Target, bacterial Ferredoxin-1: MSDEITVTFSKAGIEAPWDPECESLLDFAEEQGLTPPFSCRGGICNTCRQTLVSGEITYFEEPLDPPEEGFLLMCCSRPVTSVVIAI

Starting design, a 94-residue minibinder: SLRRKARRTRDSIIQMLKHIKQMAQQGRPLSKAIEMLRRHVVRHVEILNALGGPSERQKRQLREIIEFMREIIEEGGVDELREVRRILIDAANQ

Modelled complex:
Amino acid sequence: MSDEITVTFSKAGIEAPWDPECESLLDFAEEQGLTPPFSCRGGICNTCRQTLVSGEITYFEEPLDPPEEGFLLMCCSRPVTSVVIAI
Amino acid sequence: SLRRKARRTRDSIIQMLKHIKQMAQQGRPLSKAIEMLRRHVVRHVEILNALGGPSERQKRQLREIIEFMREIIEEGGVDELREVRRILIDAANQ
């Protein structure tokens, strides 16, 4: 059976399989109807910073100022495993 | 869709420029942020080319960004933006 990456937005109560056609976790959250904060969509600001409750992500655009452990920049990241994000 | 990607990359470029302007005012190093902007500019132009080139509306939008970059270069002394700005000028003139 194939392993499917699941993205959970724990505060919103949304759990959905990751869409590999989405570029970023921010885009994915917007597809679910959420409006999380963002500004640059390019990794040079931290406006899209959120708590990564569990799981692993990777950055396809390395942040200028990487967030501290336990956080992620949603606009420039993709899940590597199933993830839980506190939004 | 490619049209949505074009709008998102345009909006991203505008916001990145606002942040770079703020960083310049704060005296922060700009080289890495400008390199990151350059990649987003190149991607935006690639998306516009995939759509068959910029529409007349898109050309007007590019010229607004080009003028904003001129202000940052001249008022902020951010000479590194000149090469990135040229990329957009060339796209707007095709």

The site centres on a target loop running from Ser39 to Cys45. Around it lie Glu21 and Glu23, the helical residues Asp27, Glu30 and Glu31, and a largely acidic loop from Glu61 to Asp65 that includes Leu64. The binder faces it with its first two helices and their connecting loop.

All structures and outcomes here are computed, and none has been measured. Each mutant is made from, and compared with, the baseline, meaning the best design so far. Replacements are always in the binder.

## Mutant 1

Q: Is Arg8→Ala predicted to retain less affinity than the baseline?

A: Yes, it retains less. Arg8, on helix 1, forms salt bridges with target Asp27 and Glu30 and lies against target Arg41, despite their like charges. Alanine makes no lasting contact, and the lost charge pairing probably explains the drop.

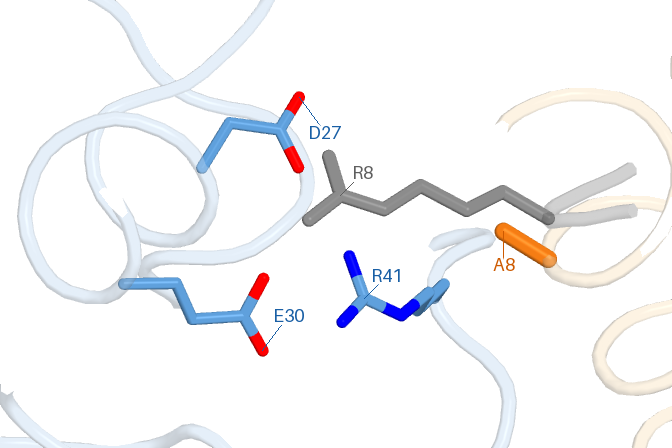
Arg8→Ala beside target Asp27, Glu30 and Arg41, with the old side chain gray, the new one orange and target residues blue. Throughout, dashed lines are the polar contacts of just the one model drawn; the description keeps to bonds found in a majority of the models.

## Mutant 2

Q: What is the predicted outcome of Ser12→Phe?

A: A large reduction. Ser12, on helix 1, hydrogen-bonds to the backbone of target Cys40. With phenylalanine, the binder cannot be placed reliably. The ring lacks a hydroxyl and may be too big to sit so near the loop.

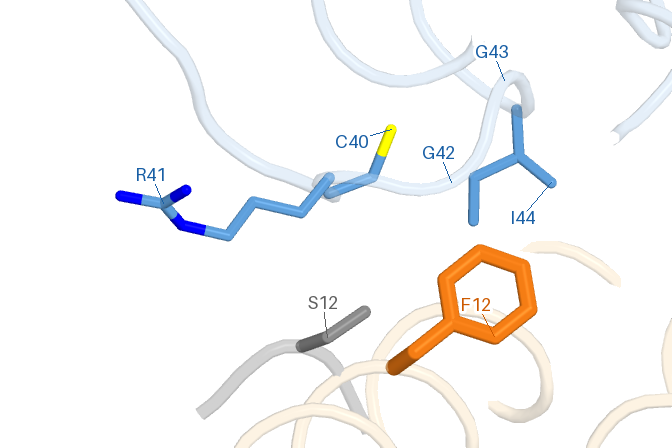
Ser12→Phe with target Cys40 through Ile44.

## Mutant 3

Q: How would you describe the impact of His19→Glu/Ile20→Val on modelled binding?

A: Negative, most likely. On helix 1, His19 hydrogen-bonds to target Ser39 and rests against Ile44 and Cys45; glutamate keeps only Ile44. Ile20 merely grazes that residue, and valine has no stable contact. Losing the ring is a plausible cause, though the replacements are not separated.

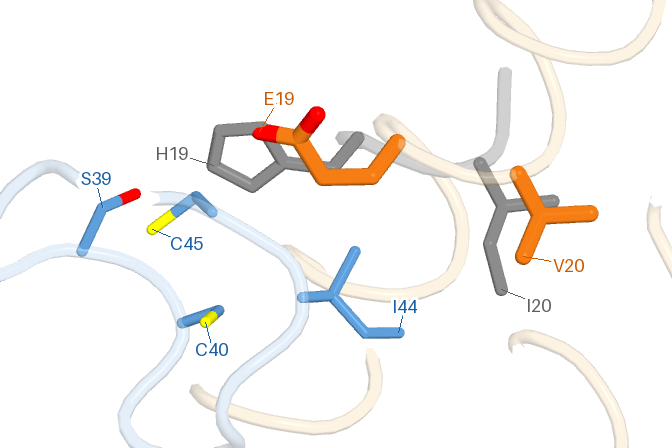
His19→Glu/Ile20→Val with target Ser39, Cys40, Ile44 and Cys45.

## Mutant 4

Q: My colleague expects Gln15→Leu/His40→Arg to bind more poorly than the baseline. Do the predictions agree?

A: Yes, by a wide margin. Leu15, on helix 1, still touches target Ser39 and Cys40 but lacks glutamine's hydrogen bond to Ser39. On helix 2, His40 only skims the target, whereas arginine hydrogen-bonds to the backbone of target Arg41. This exchange does not explain so large a loss.

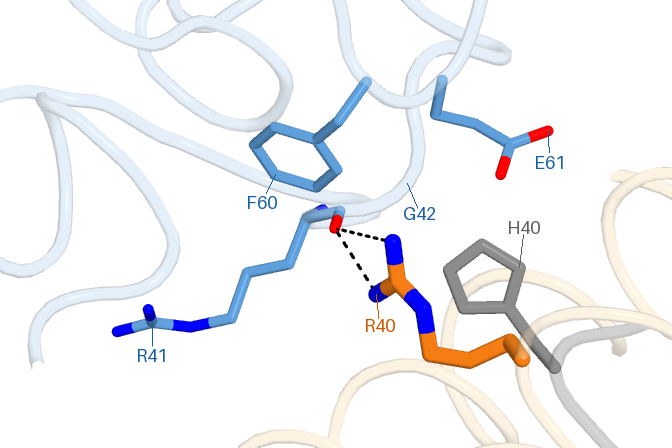
His40→Arg with target Arg41, Gly42, Phe60 and Glu61.

## Mutant 5

Q: Does Arg28→Phe/Arg39→Ile lower the predicted affinity?

A: Yes, sharply. In the baseline, Arg28 in the connecting loop pairs with target Asp65, and Arg39 on helix 2 with target Glu61. The mutant's placement is uncertain, plausibly because hydrophobic side chains offer these acids no countercharge.

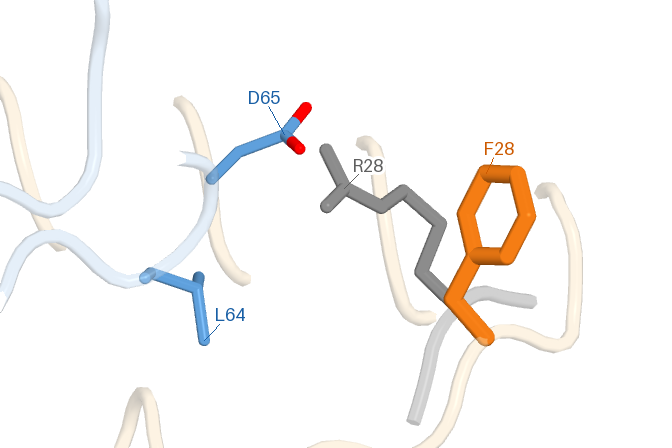
Arg28→Phe with target Leu64 and Asp65.

## Mutant 6

Q: What is the computed binding outcome of Arg8→Leu/Met23→Trp?

A: No meaningful shift. Leu8 stays against target Arg41 but gives up the salt bridges, while binder Arg4 picks up target Asp27. On helix 1, Trp23 keeps methionine's contact with target Leu64 and also reaches Ile44. Gains may offset losses, but the mutant is not kept.

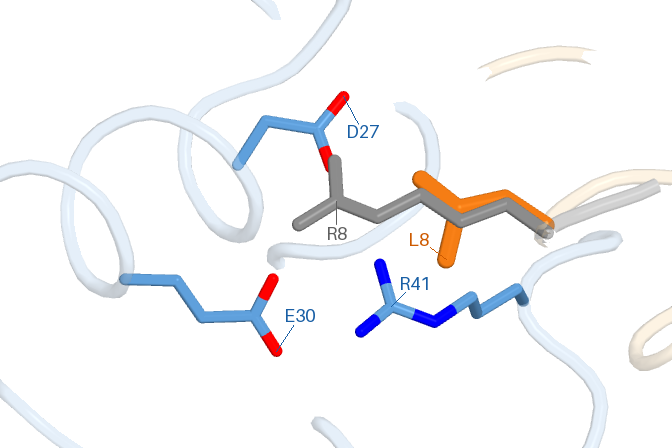
Arg8→Leu with target Asp27, Glu30 and Arg41.

## Mutant 7

Q: What impact is His19→Tyr/Ala33→Ile expected to have on binding?

A: Strongly negative, most likely. No dependable complex emerges. His19 had engaged target Ser39, Ile44 and Cys45, while Ala33, on helix 2, brushed Ile44 and Leu64. Either larger side chain might crowd the interface.

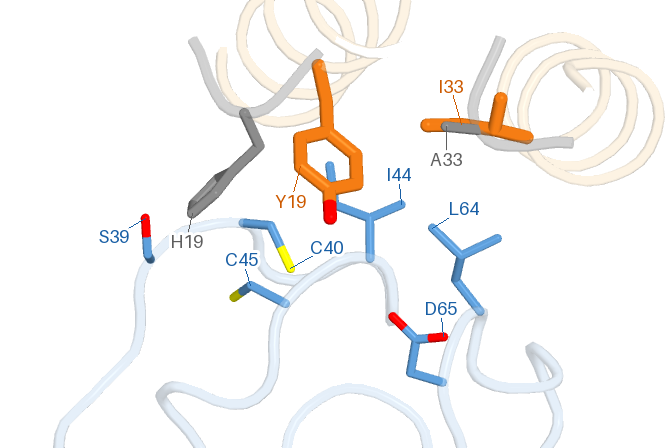
His19→Tyr/Ala33→Ile with target Ser39, Cys40, Ile44, Cys45, Leu64 and Asp65.

## Mutant 8

Q: Is my colleague right that Arg28→Trp is predicted to weaken binding?

A: Yes, greatly. Tryptophan forfeits the salt bridge to target Asp65 and finds no lasting partner, and binder Met23 loses touch with target Leu64. Arg28 appears to hold this edge of the interface in place.

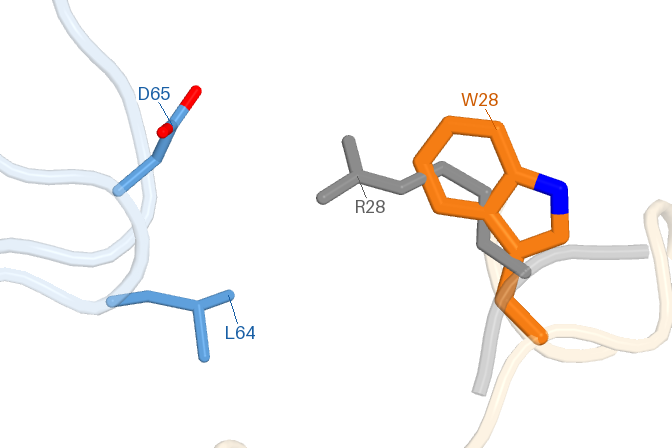
Arg28→Trp with target Leu64 and Asp65.

## Mutant 9

Q: Does His19→Ser retain less modelled affinity than the baseline?

A: Yes, far less. Serine only grazes target Ile44, losing histidine's hydrogen bond to Ser39 and its contact with Cys45. Although polar, it seems too short to span the gap.

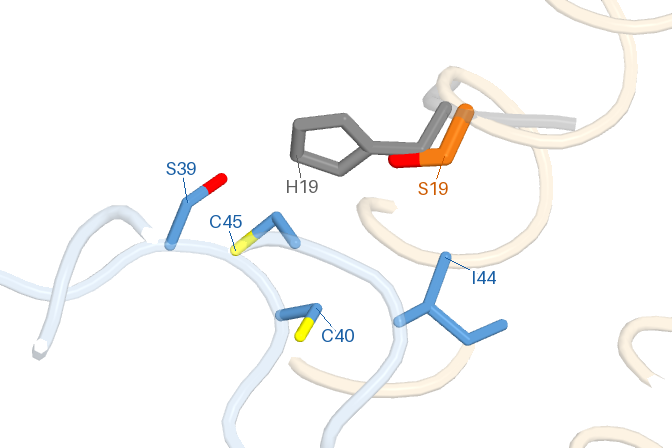
His19→Ser with target Ser39, Cys40, Ile44 and Cys45.

## Mutant 10

Q: What outcome is predicted for Gln15→Met/His19→Ala?

A: A large reduction, with no trustworthy binding arrangement. Both original side chains hydrogen-bond to target Ser39, and neither new one is suited to that role. Given the serine result, shrinking position 19 could be enough to explain it.

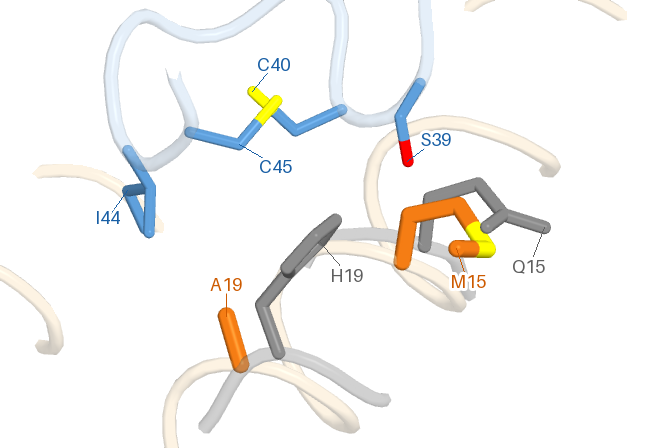
Gln15→Met/His19→Ala with target Ser39, Cys40, Ile44 and Cys45.

## Mutant 11

Q: How would you describe the impact of Arg8→Lys on computed binding?

A: Positive, most likely, and it becomes the baseline. Lysine keeps the salt bridges to target Asp27 and Glu30 and still lies against Arg41. The unchanged contacts do not explain the gain; perhaps the smaller charged group fits more easily beside the target's arginine.

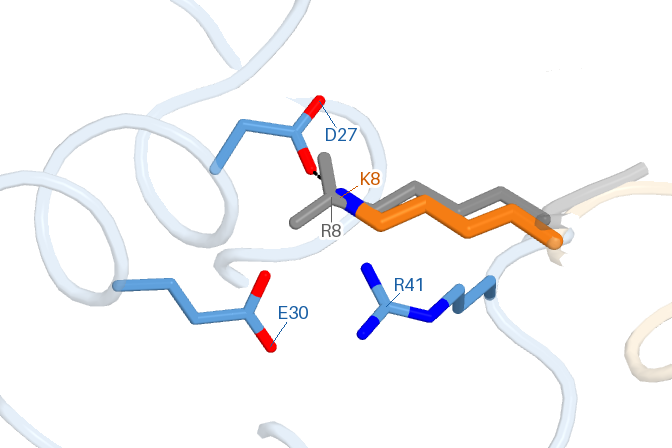
Arg8→Lys with target Asp27, Glu30 and Arg41.

## Mutant 12

Q: A colleague thinks Gln15→Met binds more poorly than the baseline. Is that the prediction?

A: No, binding is comparable. Methionine touches target Ser39 without the hydrogen bond or the Cys40 contact, while binder Lys5 gains a salt bridge to target Glu23. Glutamine's hydrogen bond seems dispensable here. The baseline stays.

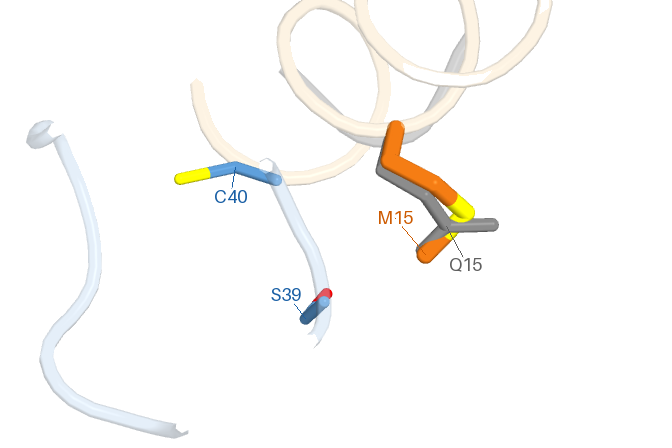
Gln15→Met with target Ser39 and Cys40.

## Mutant 13

Q: Is Gln15→Met/His19→Trp expected to retain less affinity than the baseline?

A: Yes, it retains less. Trp19 preserves histidine's hydrogen bond to target Ser39 and its contacts with Ile44 and Cys45. Met15 touches Ser39 and Cys40 without hydrogen bonding. Binder Lys5 gains target Glu23, and binder His40 settles against target Gly42 and Glu61. These contacts leave the decline unexplained.

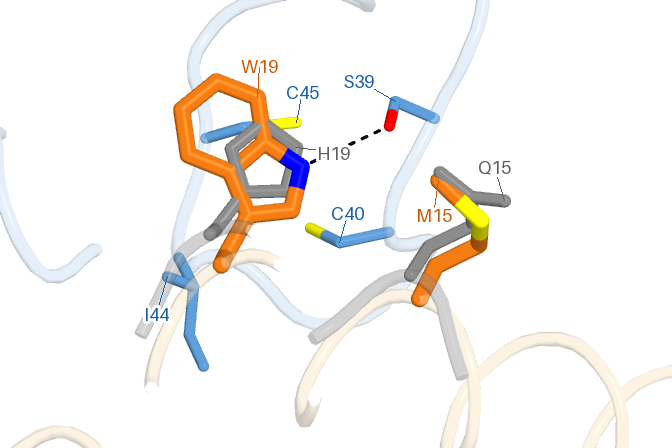
Gln15→Met/His19→Trp with target Ser39, Cys40, Ile44 and Cys45.

## Mutant 14

Q: What is the modelled binding outcome of His19→Trp/His40→Lys?

A: An improvement, and both replacements are carried forward. Trp19 again offers a ring NH to target Ser39 and a broad face to Ile44 and Cys45. Lys40 hydrogen-bonds to the backbone of target Arg41, which histidine only skimmed. Neither earns the credit alone, especially as tryptophan here and a similar backbone bond each appeared in a poorer mutant.

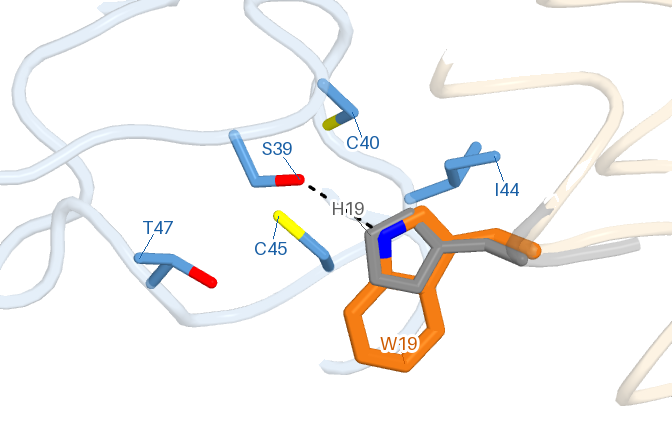
His19→Trp with target Ser39, Cys40, Ile44, Cys45 and Thr47.

## Mutant 15

Q: How is Ala33→Tyr/Lys40→Val predicted to affect binding?

A: Very unfavorably, most likely, and the binder's position becomes uncertain. Valine cannot supply lysine's hydrogen bond to target Arg41, and tyrosine may not fit where alanine brushed target Ile44 and Leu64. Either could be responsible.

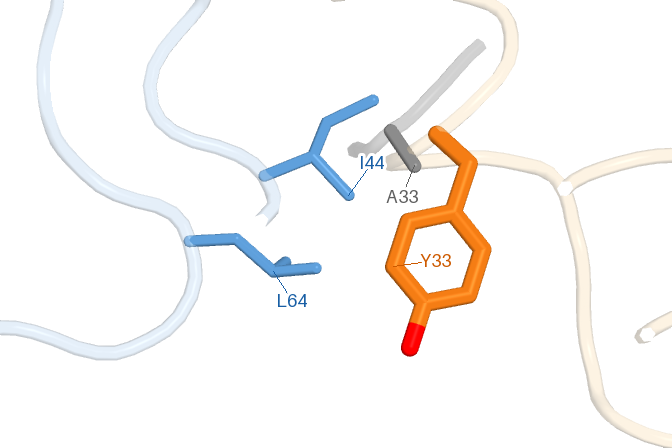
Ala33→Tyr with target Ile44 and Leu64.

## Mutant 16

Q: Do the predictions support my colleague's view that Gln15→Met/Lys32→Arg weakens binding?

A: No, it is predicted to bind more strongly, and it becomes the baseline. On helix 2, Arg32 keeps lysine's contact with target Leu64 and adds hydrogen bonds to the backbone of Glu62 and Pro63. Gln15 had already lost its hydrogen bond in the previous baseline; methionine keeps target Ser39 but drops Cys40. Arginine is the likelier contributor, since Met15 alone was neutral, though in an earlier background.

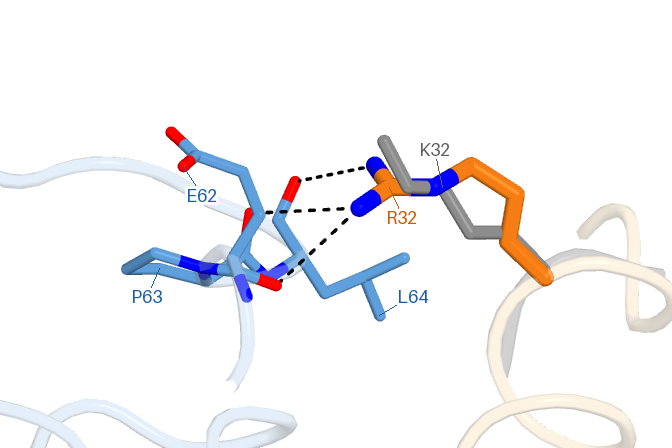
Lys32→Arg with target Glu62, Pro63 and Leu64.

## Mutant 17

Q: Does Lys8→Asp/Trp19→Val retain less computed affinity than the baseline?

A: Yes, much less. Asp8 forms a salt bridge with target Arg41, but faces like charges at Asp27 and Glu30, lysine's former partners. Val19 keeps only target Ile44, losing Ser39 and Cys45, while binder Met15 gains target Cys40. Repulsion and the missing ring probably both contribute.

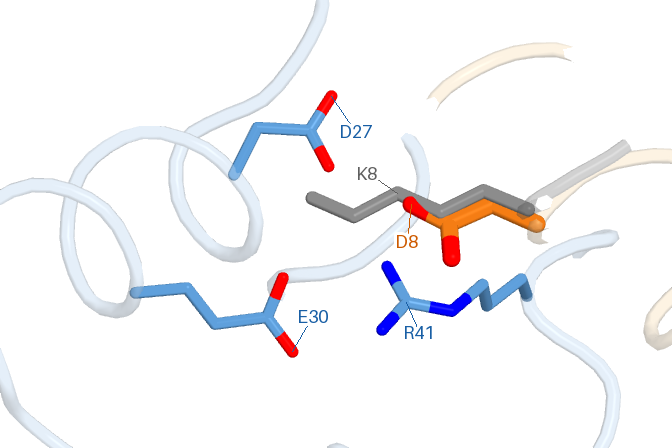
Lys8→Asp with target Asp27, Glu30 and Arg41.

## Mutant 18

Q: What binding outcome is expected from Arg28→Gln/Met36→Ile?

A: A reduction. Neutral glutamine loses the salt bridge to target Asp65. On helix 2, Ile36 keeps methionine's contacts with target Ile44, Glu61 and Leu64 but misses Gly43. Binder Trp19 gains packing against target Ser39. The lost charge fits the other results at position 28, though isoleucine may share the blame.

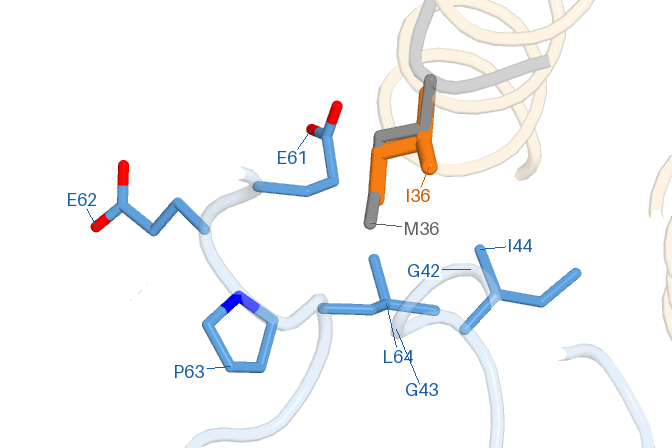
Met36→Ile with target Gly42 through Ile44 and Glu61 through Leu64.

## Mutant 19

Q: How would you describe the predicted impact of Met16→Asp?

A: Strongly negative, most likely. Met16, on helix 1, covers target Gly42 and Ile44. With aspartate, no reliable complex is found, presumably because a short, charged side chain suits this nonpolar patch poorly.

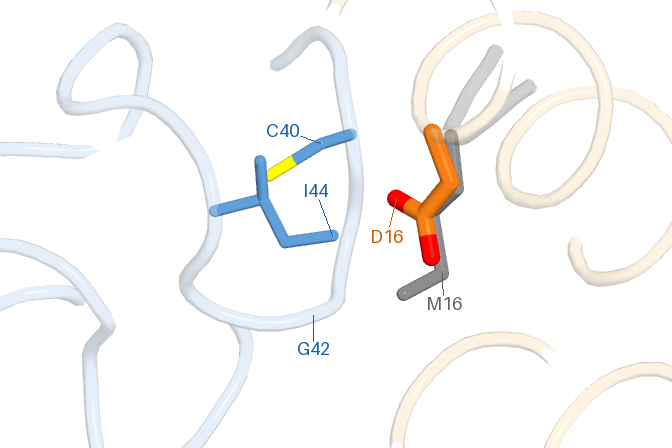
Met16→Asp with target Cys40, Gly42 and Ile44.

## The resulting design

The best design overall is mutant 16: SLRRKARKTRDSIIMMLKWIKQMAQQGRPLSRAIEMLRRKVVRHVEILNALGGPSERQKRQLREIIEFMREIIEEGGVDELREVRRILIDAANQ

It carries Arg8→Lys/Gln15→Met/His19→Trp/Lys32→Arg/His40→Lys. Its interface is modelled with confidence, and its predicted binding is far better than the starting design's.

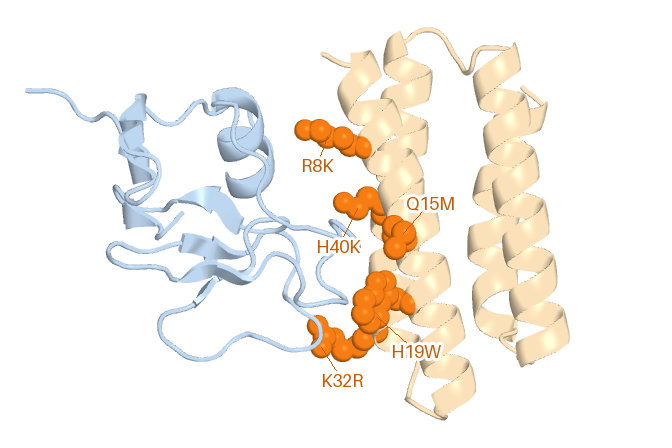
The whole final complex, with the target pale blue, the binder pale orange and side chains that differ from the start as orange spheres.

## What the target wants

The predictions favor a close fit over the central loop. On the binder, that means a small hydrogen-bonding Ser12, a nonpolar Met16, and a ring with an NH at 19, either histidine or, alongside Lys40, tryptophan. Met23 and Met36 cover target Leu64, and position 15 accepts glutamine or methionine.

Around this centre, they favor positive side chains: Lys8 for target Asp27 and Glu30, Arg28 for Asp65, and Arg32 and Lys40 for the target backbone, although those last two arrived with other replacements. Binder Arg4, Lys5, Arg39 and Arg43 pair with the remaining nearby acids.

The predictions argue against bulk at 12, acid at 16, short side chains at 19 and removing the charge at 28. Acids at 8 or 19 and larger residues at 33 also look unfavorable, though these were tried only in combinations.